User: The target is bacterial NADH-quinone oxidoreductase subunit C: MTLEEIHQKLLTKFPQAVQGIEETVPEKSLKINPEHIISVIRFMKEEMQFETLGDLCGLDYPALPASCVAYHMQSYAHKMVVRLKCYLPRDGASIESVTALFKAANWLEREAFDMFGIRFNGHPELRRILCPEDWVGHPLRKDYQTPDYYNGMPVPLYFDNSNESPAGNAKT

The starting nanobody, numbered sequentially along its chain, is: QVQLQESGGGLVQPGGSLRLSCAASGDIDSLILMGWYRQSPGKQRELVATITKKGWKLHVYSVKGRFTISRENAKNAWYLQMNSLKPEDTGVYYCHAKDEDDEESWGQGTQVTVSS

The two are predicted to dock like this:
């Protein structure tokens, strides 16, 4: 099964949800209307043998402007991964949670919320995973600046992203 | 259940270096946070550094430029490289893990003593 065949099948089933193929980055992605993400993912899981959520991550595009959620849908039967992308308003970004479909989405959505400020509606307990609950800001947004003070004291925490390789360390 | 085993503690002079290792066994694929805490005499256990499953790192500011957390997925292990050690770094260091269900696991602790 090819990405084009998946695209066509999803377009036939959800003509209002599929926004096209994104072809300019290291890997192709399907652009999905965020309002239909649950229906699309449920169909891929239940009818197309994409039974595993391999990854869910936030992305920040200040120049668009947009936030984005990327979903890595895995099929062992088809021996493939399909990347879905949902673009959201950069400020006030929200999308429906997929925790009802994938247990792994619980912490993955908390990570995207913590790091990028993307809210996931219907998540059972959406709270920060790494930063303190009262931390101001979202460290992986492109315009993030570490504050000088936290609770009236010099900032107690330091994020080190200089050696970060998300693709290499996030694999199963 | 996840079991954690520290190694690498000891006595070192100020300015010296140590490398702590944490080996994890059991249900390790469920871990989402892996880290190090320390407890100085008479104080509460405090975070030193943590690394997420995806590799995002957080350190306390008091160790900036001196300590580095790292993870070796192939060995199910994470490390704390401690350079330029100071007497105030003295304490018991615990490796720590948290799984997808927010269940925490702790090692037994390893003593680090920085003294001339």
């Amino acid at each position: 099964m090819t990405l084009e065949e998946i695209h066509q099948k999803l377009l036939t089933k959800f003509p209002q949800a599929v926004q096209g193929i994104e072809e300019t980055v290291p890997e192709k992605s399907l652009k999905i209307n965020p309002e239909h993400i649950i229906s699309v993912i449920r169909f891929m899981k239940e009818e197309m043998q994409f039974e595993t959520l391999g990854d869910l991550c936030g992305l920040d595009y200040p120049a668009l402007p947009a936030s984005c959620v990327a979903y890595h849908m895995q099929s062992y039967a088809h021996k493939m991964v399909v990347r879905l992308k949902c673009y959201l308003p950069r400020d006030g970004a929200s999308i429906e949670s997929v925790t009802a479909l994938f247990k792994a989405a619980n912490w993955l959505e908390r990570e995207a919320f913590d790091m990028f400020g993307i809210r996931f509606n219907g998540h059972p307990e959406l709270r920060r995973i790494l930063c303190p609950e009262d931390w101001v800001g979202h460290p992986l947004r492109k315009d993030y600046q570490t504050p000088d003070y936290y609770n009236g004291m010099p900032v107690p925490l330091y994020f080190d992203n200089s050696n970060e390789s998300p693709a290499g360390n996030a694999k199963t | 259940q996840v079991q954690l085993q520290e190694s690498g503690g000891g006595l070192v002079q100020p300015g010296g270096s140590l490398r702590l290792s944490c080996a994890a066994s059991g249900d390790i694929d469920s871990l989402i946070l892996m880290g190090w805490y320390r407890q100085s005499p008479g104080k509460q256990r405090e975070l030193v550094a943590t690394i997420t499953k995806k590799g995002w790192k957080l350190h306390v500011y008091s160790v900036k430029g001196r300590f580095t957390i790292s993870r070796e997925n192939a060995k199910n292990a994470w490390y704390l490289q401690m350079n330029s050690l100071k007497p105030e770094d003295t304490g018991v260091y615990y490796c720590h893990a948290k799984d997808e269900d927010d269940e925490e696991s702790w090692g037994q602790g390893t003593q680090v003593t920085v003294s001339s």

Expert: All structures and binding outcomes here come from computed predictions, not measurements.

User: What does Thr50→Tyr/Trp56→Met do in the binder's CDR2?

Expert: The modelled interaction gets weaker. Thr50 originally rests against target Leu130, and Trp56 against Leu140, Glu164 and Pro166. The candidate has no reliable placement, so neither substitution can be singled out. The start remains the running best.

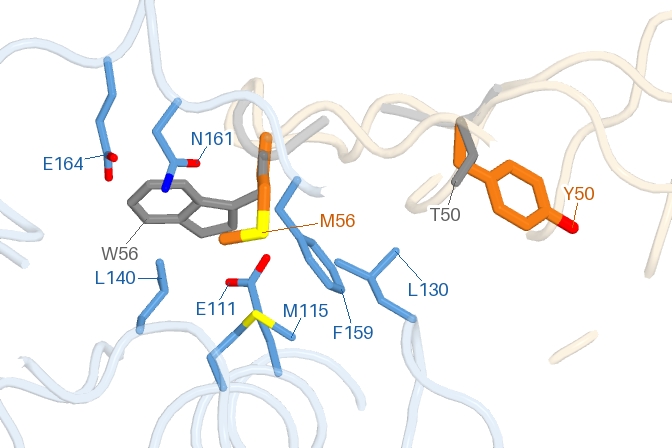
Thr50→Tyr/Trp56→Met near target Leu130, Leu140 and Glu164, with old side chains gray, new ones orange and target residues blue. The close-ups each come from a single predicted structure, whose polar contacts are dashed; the text goes by what most predictions agree on, which may be fewer bonds.

User: And Lys54→Phe/Leu58→Phe/Glu100→Tyr?

Expert: This is a far poorer predicted binder, with no dependable pose. In CDR2, Lys54 had salt bridges to target Asp55 and Glu111 and a hydrogen bond to Leu56's backbone, none of which a phenyl ring can supply. That is a plausible cause, though Leu58's packing on target Leu130, Leu157 and Phe159 could also suffer, as could CDR3 Glu100's on target Trp107.

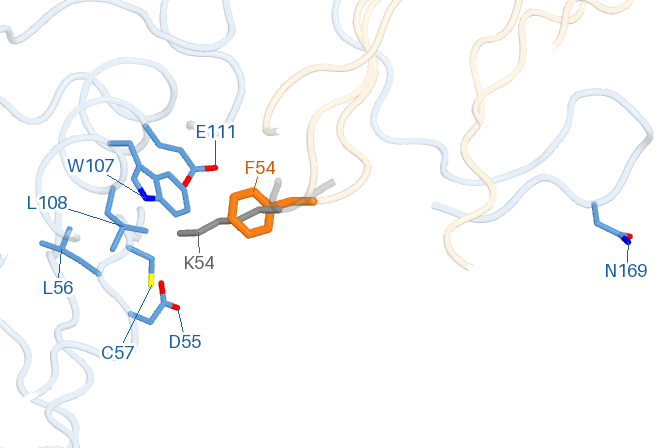
Lys54→Phe beside target Asp55, Leu56 and Glu111.

User: How about Gly55→Ala/Leu58→Ile/Asp102→Asn?

Expert: It is far inferior by the score, and its position on the target is uncertain. Gly55 only grazed target Asn169, but CDR3's Asp102 paired with target Arg110 and Arg127. Losing that charge may matter, as may branching the side chain at binder position 58.

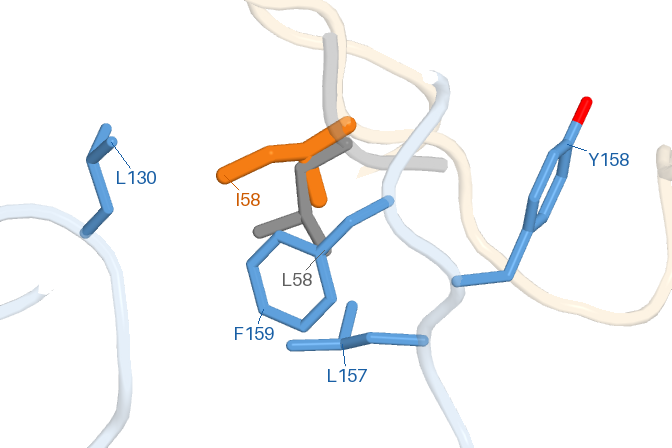
Leu58→Ile among target Leu130, Leu157 and Phe159.

User: What happens with Gly55→Asn/Trp56→Tyr/Leu58→Met?

Expert: The modelled interaction gets stronger, making this the running best. Asn55 has no lasting target contact. Tyr56 keeps target Leu140 and Pro166, trading Glu164 for Glu111, Met115 and Ser165, while Met58 keeps leucine's hydrophobic partners. A smaller ring with a hydroxyl may suit this partly polar site, but the three substitutions share the credit.

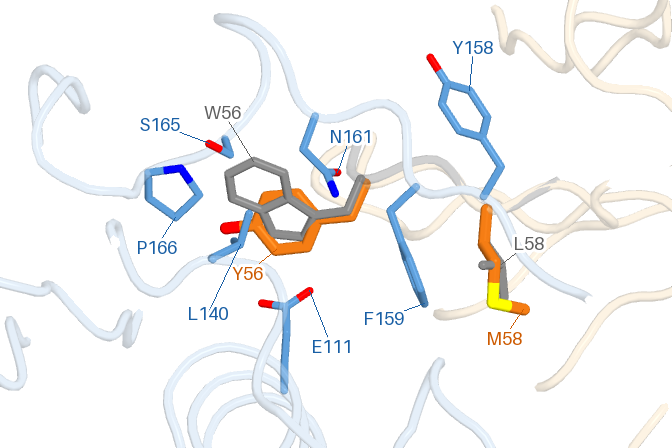
Trp56→Tyr/Leu58→Met with target Glu111, Leu140, Phe159 and Pro166.

User: From there, what about Asn55→Tyr/Lys57→Phe?

Expert: The pair is expected to hurt. Tyr55 finds no steady partner either. CDR2's Lys57 had a backbone hydrogen bond with target Asp160 and a salt bridge with Glu164, whereas Phe57 merely lies against Asp160. Losing those bonds probably outweighs a new contact between binder Asn73 and target Thr172.

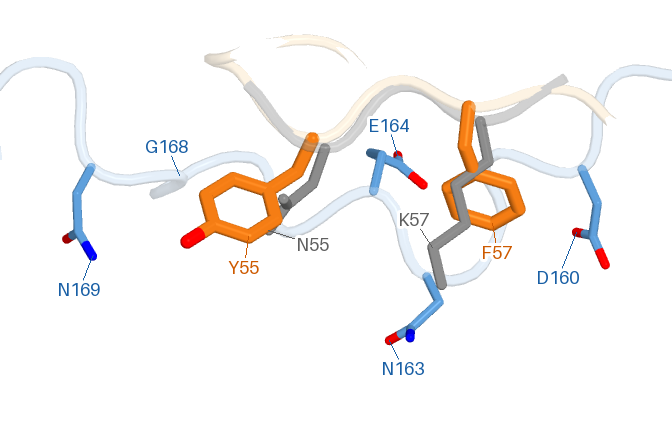
Asn55→Tyr/Lys57→Phe near target Asp160, Glu164 and Asn169.

User: How does Thr52→Trp/Tyr56→Trp fare?

Expert: It is a much poorer predicted binder, with no trustworthy pose. Binder position 56 already accommodated tryptophan at the start, so suspicion falls on CDR2 position 52, where a bulky indole replaces a small threonine lying against target Leu130.

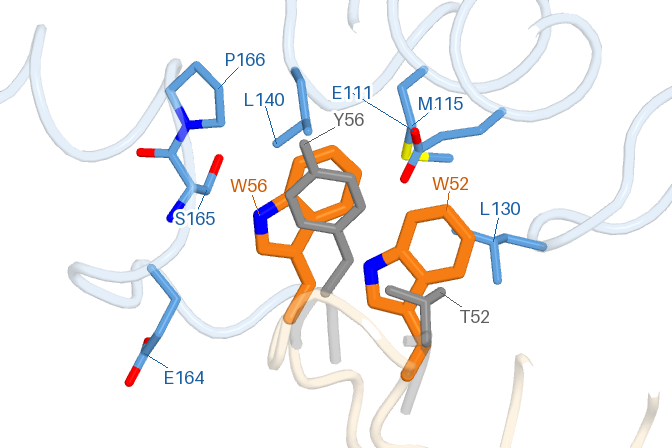
Thr52→Trp/Tyr56→Trp around target Glu111, Leu130 and Leu140.

User: And Tyr56→Asn/Glu100→Asp?

Expert: The score is about level, so the running best stays. Asn56 exchanges the ring's packing for a hydrogen bond to target Glu111, and Asp100 loses touch with target Trp107. Binder Lys54 loses its Glu111 salt bridge, while Thr52 gains contact with Glu111 and Lys57 with target Asp160. These gains and losses may cancel.

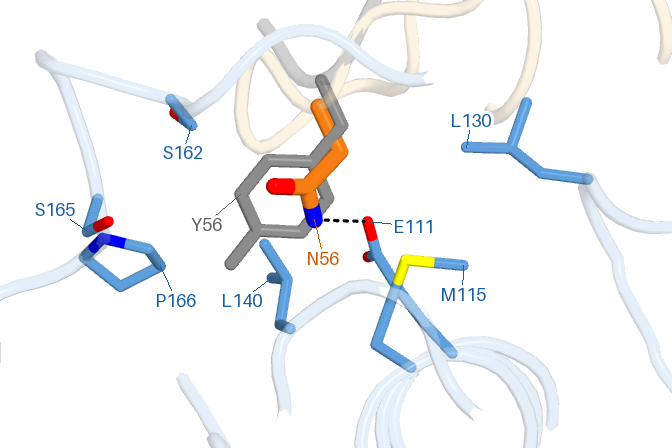
Tyr56→Asn facing target Glu111, Met115 and Leu140.

User: What does Leu33→Phe/Lys57→Arg do?

Expert: The modelled interaction gets much weaker, leaving no reliable placement. CDR1's Leu33 had packed against target Ile129, and Lys57 had bonded to target Asp160 and Glu164. Arginine keeps the charge, so size or shape at either position is a likelier problem.

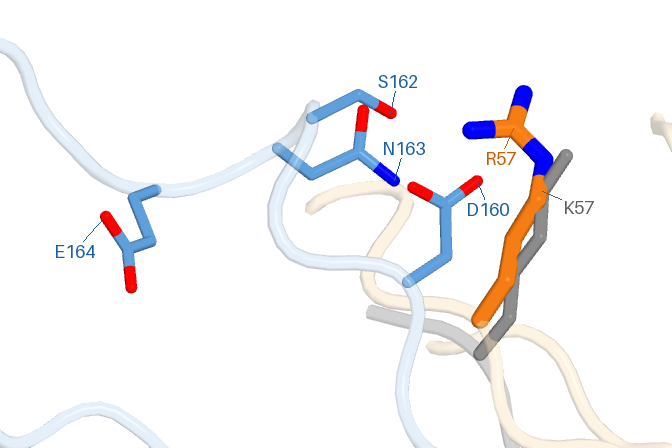
Lys57→Arg near target Asp160 and Glu164.

User: What about Lys53→Arg alone?

Expert: It leaves predicted binding essentially unchanged and is not kept. Either long, positive side chain at this CDR2 position lies against target Trp107. Binder Ile32 and Leu33 lose contact with target Ile129, at no evident net cost.

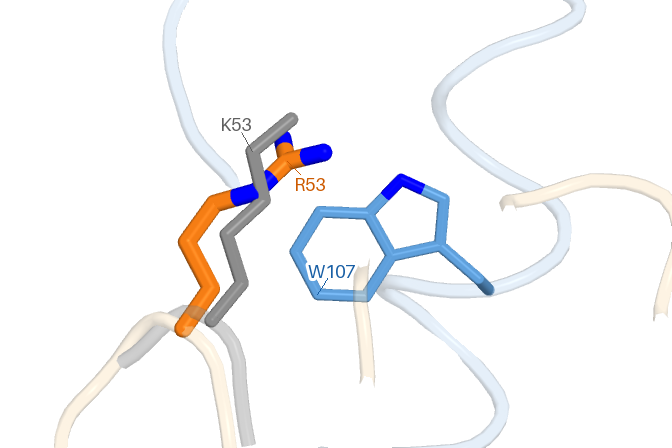
Lys53→Arg beside target Trp107.

User: And Ile32→Phe/Leu33→Met/Asp102→Asn?

Expert: This candidate is inferior by the score. In CDR1, Phe32 keeps target Trp107 and swaps Ile129 for Leu108, while Met33 adds Trp107 and Leu130 to Ile129. Binder Lys98 also reaches Trp107 as Lys53 and Glu100 leave it. Neutral Asn102, however, forfeits both arginine salt bridges, which the extra packing apparently cannot repay.

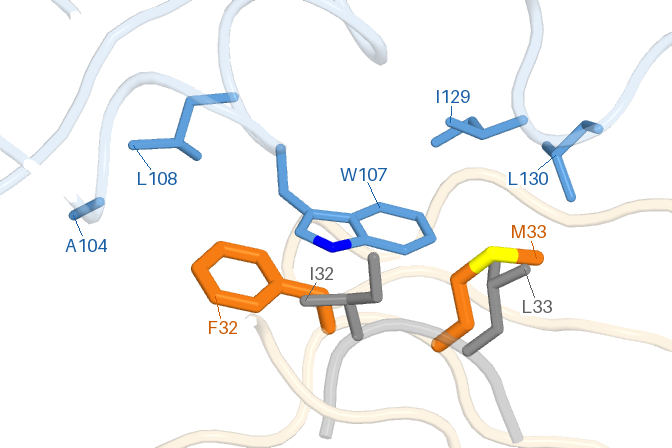
Ile32→Phe/Leu33→Met against target Trp107, Leu108, Ile129 and Leu130.

User: How does Thr50→Val/Lys57→Asn/Asp102→Thr compare?

Expert: It is a poorer predicted binder. Val50 preserves the contact with target Leu130, but Asn57 loses the bonds to target Asp160 and Glu164, and Thr102 those to Arg110 and Arg127. Removing two charges that complement the target is the likely cost.

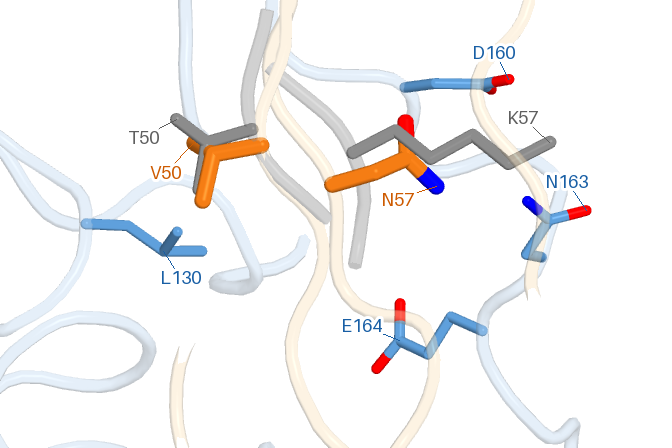
Thr50→Val/Lys57→Asn near target Leu130, Asp160 and Glu164.

User: What about just Leu33→Val?

Expert: That is expected to hurt. Valine still touches target Ile129, but binder Thr50 loses target Leu130. The shorter, branched side chain may support the neighbouring packing less well.

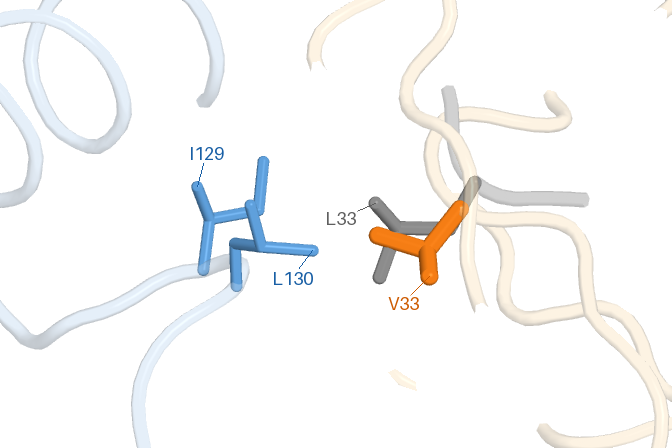
Leu33→Val beside target Ile129 and Leu130.

User: And Met34→Ser/His59→Leu?

Expert: This is a better predicted binder and becomes the running best. CDR1 position 34 has no steady target contact before or after. In CDR2, Leu59 retains histidine's backbone hydrogen bond and packing with target Tyr158. Leucine may suit that aromatic ring, but the unchanged contacts don't explain the gain.

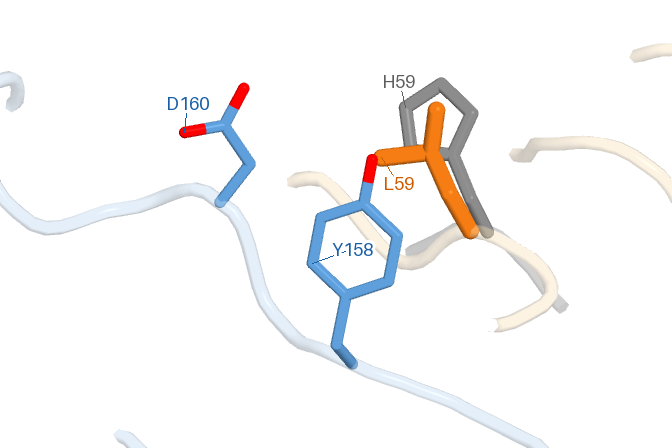
His59→Leu next to target Tyr158 and Asp160.

User: What does Tyr56→Phe/Asp102→Leu do to that design?

Expert: The modelled interaction gets far weaker. Without the hydroxyl, Phe56 keeps target Met115 and Leu140 but loses Glu111. Leu102 only brushes target Arg110, and both its salt bridges are gone. Each substitution removes a polar group facing charged target residues, so either could contribute.

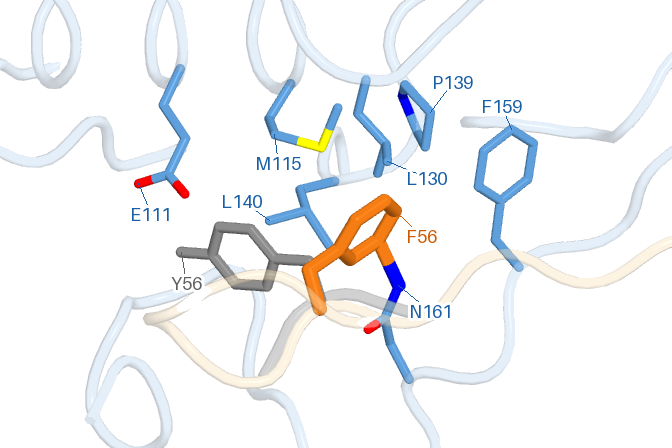
Tyr56→Phe among target Glu111, Met115 and Leu140.

User: How about Ile32→Gln?

Expert: It is superior by the score and is carried forward. Glutamine preserves the packing on target Trp107 and adds a hydrogen bond to it that isoleucine's side chain cannot make, plausibly explaining the gain. Binder Leu33 and Lys98 also gain contact with Trp107 as Lys53 loses it, and framework Tyr61 picks up target Val155.

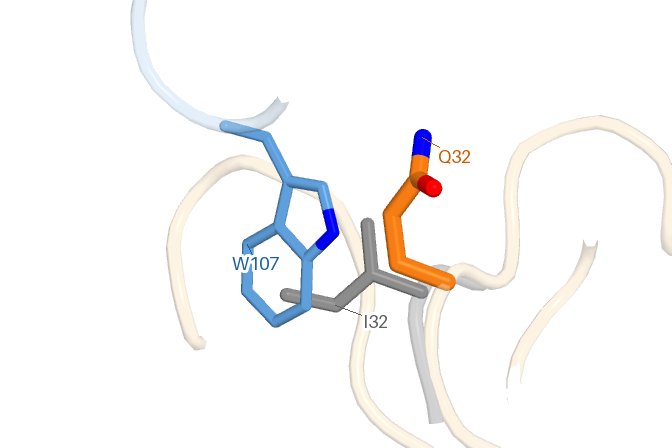
Ile32→Gln against target Trp107.

User: And Ile28→Thr/Lys53→Arg?

Expert: The pair is expected to help and joins the running best. Neither CDR1 position 28 nor CDR2 position 53 steadily touches the target before or after, and binder Lys98 loses Trp107, so the contacts offer no explanation. Lys53→Arg alone made little difference earlier, which hints at Thr28, but that was in a different background.

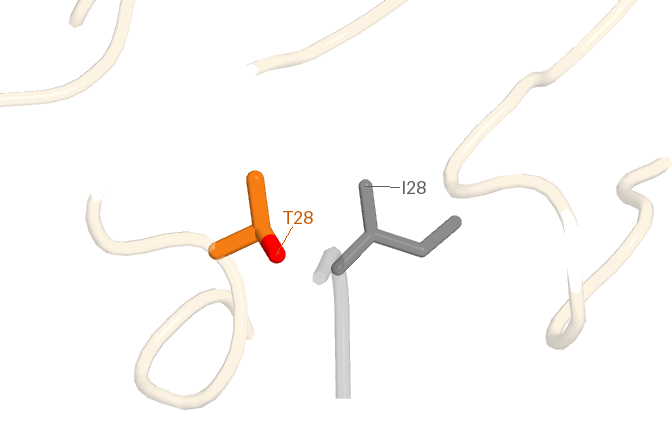
Ile28→Thr, with no target residue close enough to be drawn.

User: Which design is best overall?

Expert: That last candidate, a far better predicted binder than the start, with a confidently modelled interface. It carries Ile28→Thr/Ile32→Gln/Met34→Ser/Lys53→Arg/Gly55→Asn/Trp56→Tyr/Leu58→Met/His59→Leu.

Its sequence is: QVQLQESGGGLVQPGGSLRLSCAASGDTDSLQLSGWYRQSPGKQRELVATITRKNYKMLVYSVKGRFTISRENAKNAWYLQMNSLKPEDTGVYYCHAKDEDDEESWGQGTQVTVSS

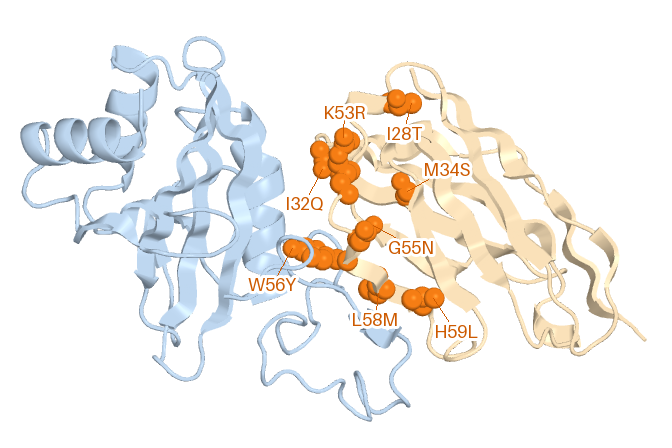
The whole final complex, with the target pale blue, the binder pale orange and side chains that differ from the start as orange spheres.

User: What does this target want from a binder?

Expert: The predictions favor complementary charges: binder Lys54 against target Asp55 and Glu111, and binder Asp102 against target Arg110 and Arg127. They also favor backbone hydrogen bonds from binder Lys57, Leu59 and Tyr61 to target Asp160, Tyr158 and Pro156, respectively, with framework Lys64 also resting on Tyr158.

For packing, they favor small side chains at binder positions 50 and 52 over target Leu130, and flexible, hydrophobic Met58 among target Leu130, Leu157 and Phe159. Binder Tyr56 suits the mixed surface of target Glu111, Met115 and Leu140, though asparagine appears tolerated. At target Trp107, they favor binder Gln32, which both packs and hydrogen-bonds, with Leu33 alongside.

They disfavor shortening binder Leu33 to valine, putting large rings at 50 or 52, and replacing Lys54, Lys57 or Asp102. Only the first of these was tested alone, so the others are inferences from combined substitutions.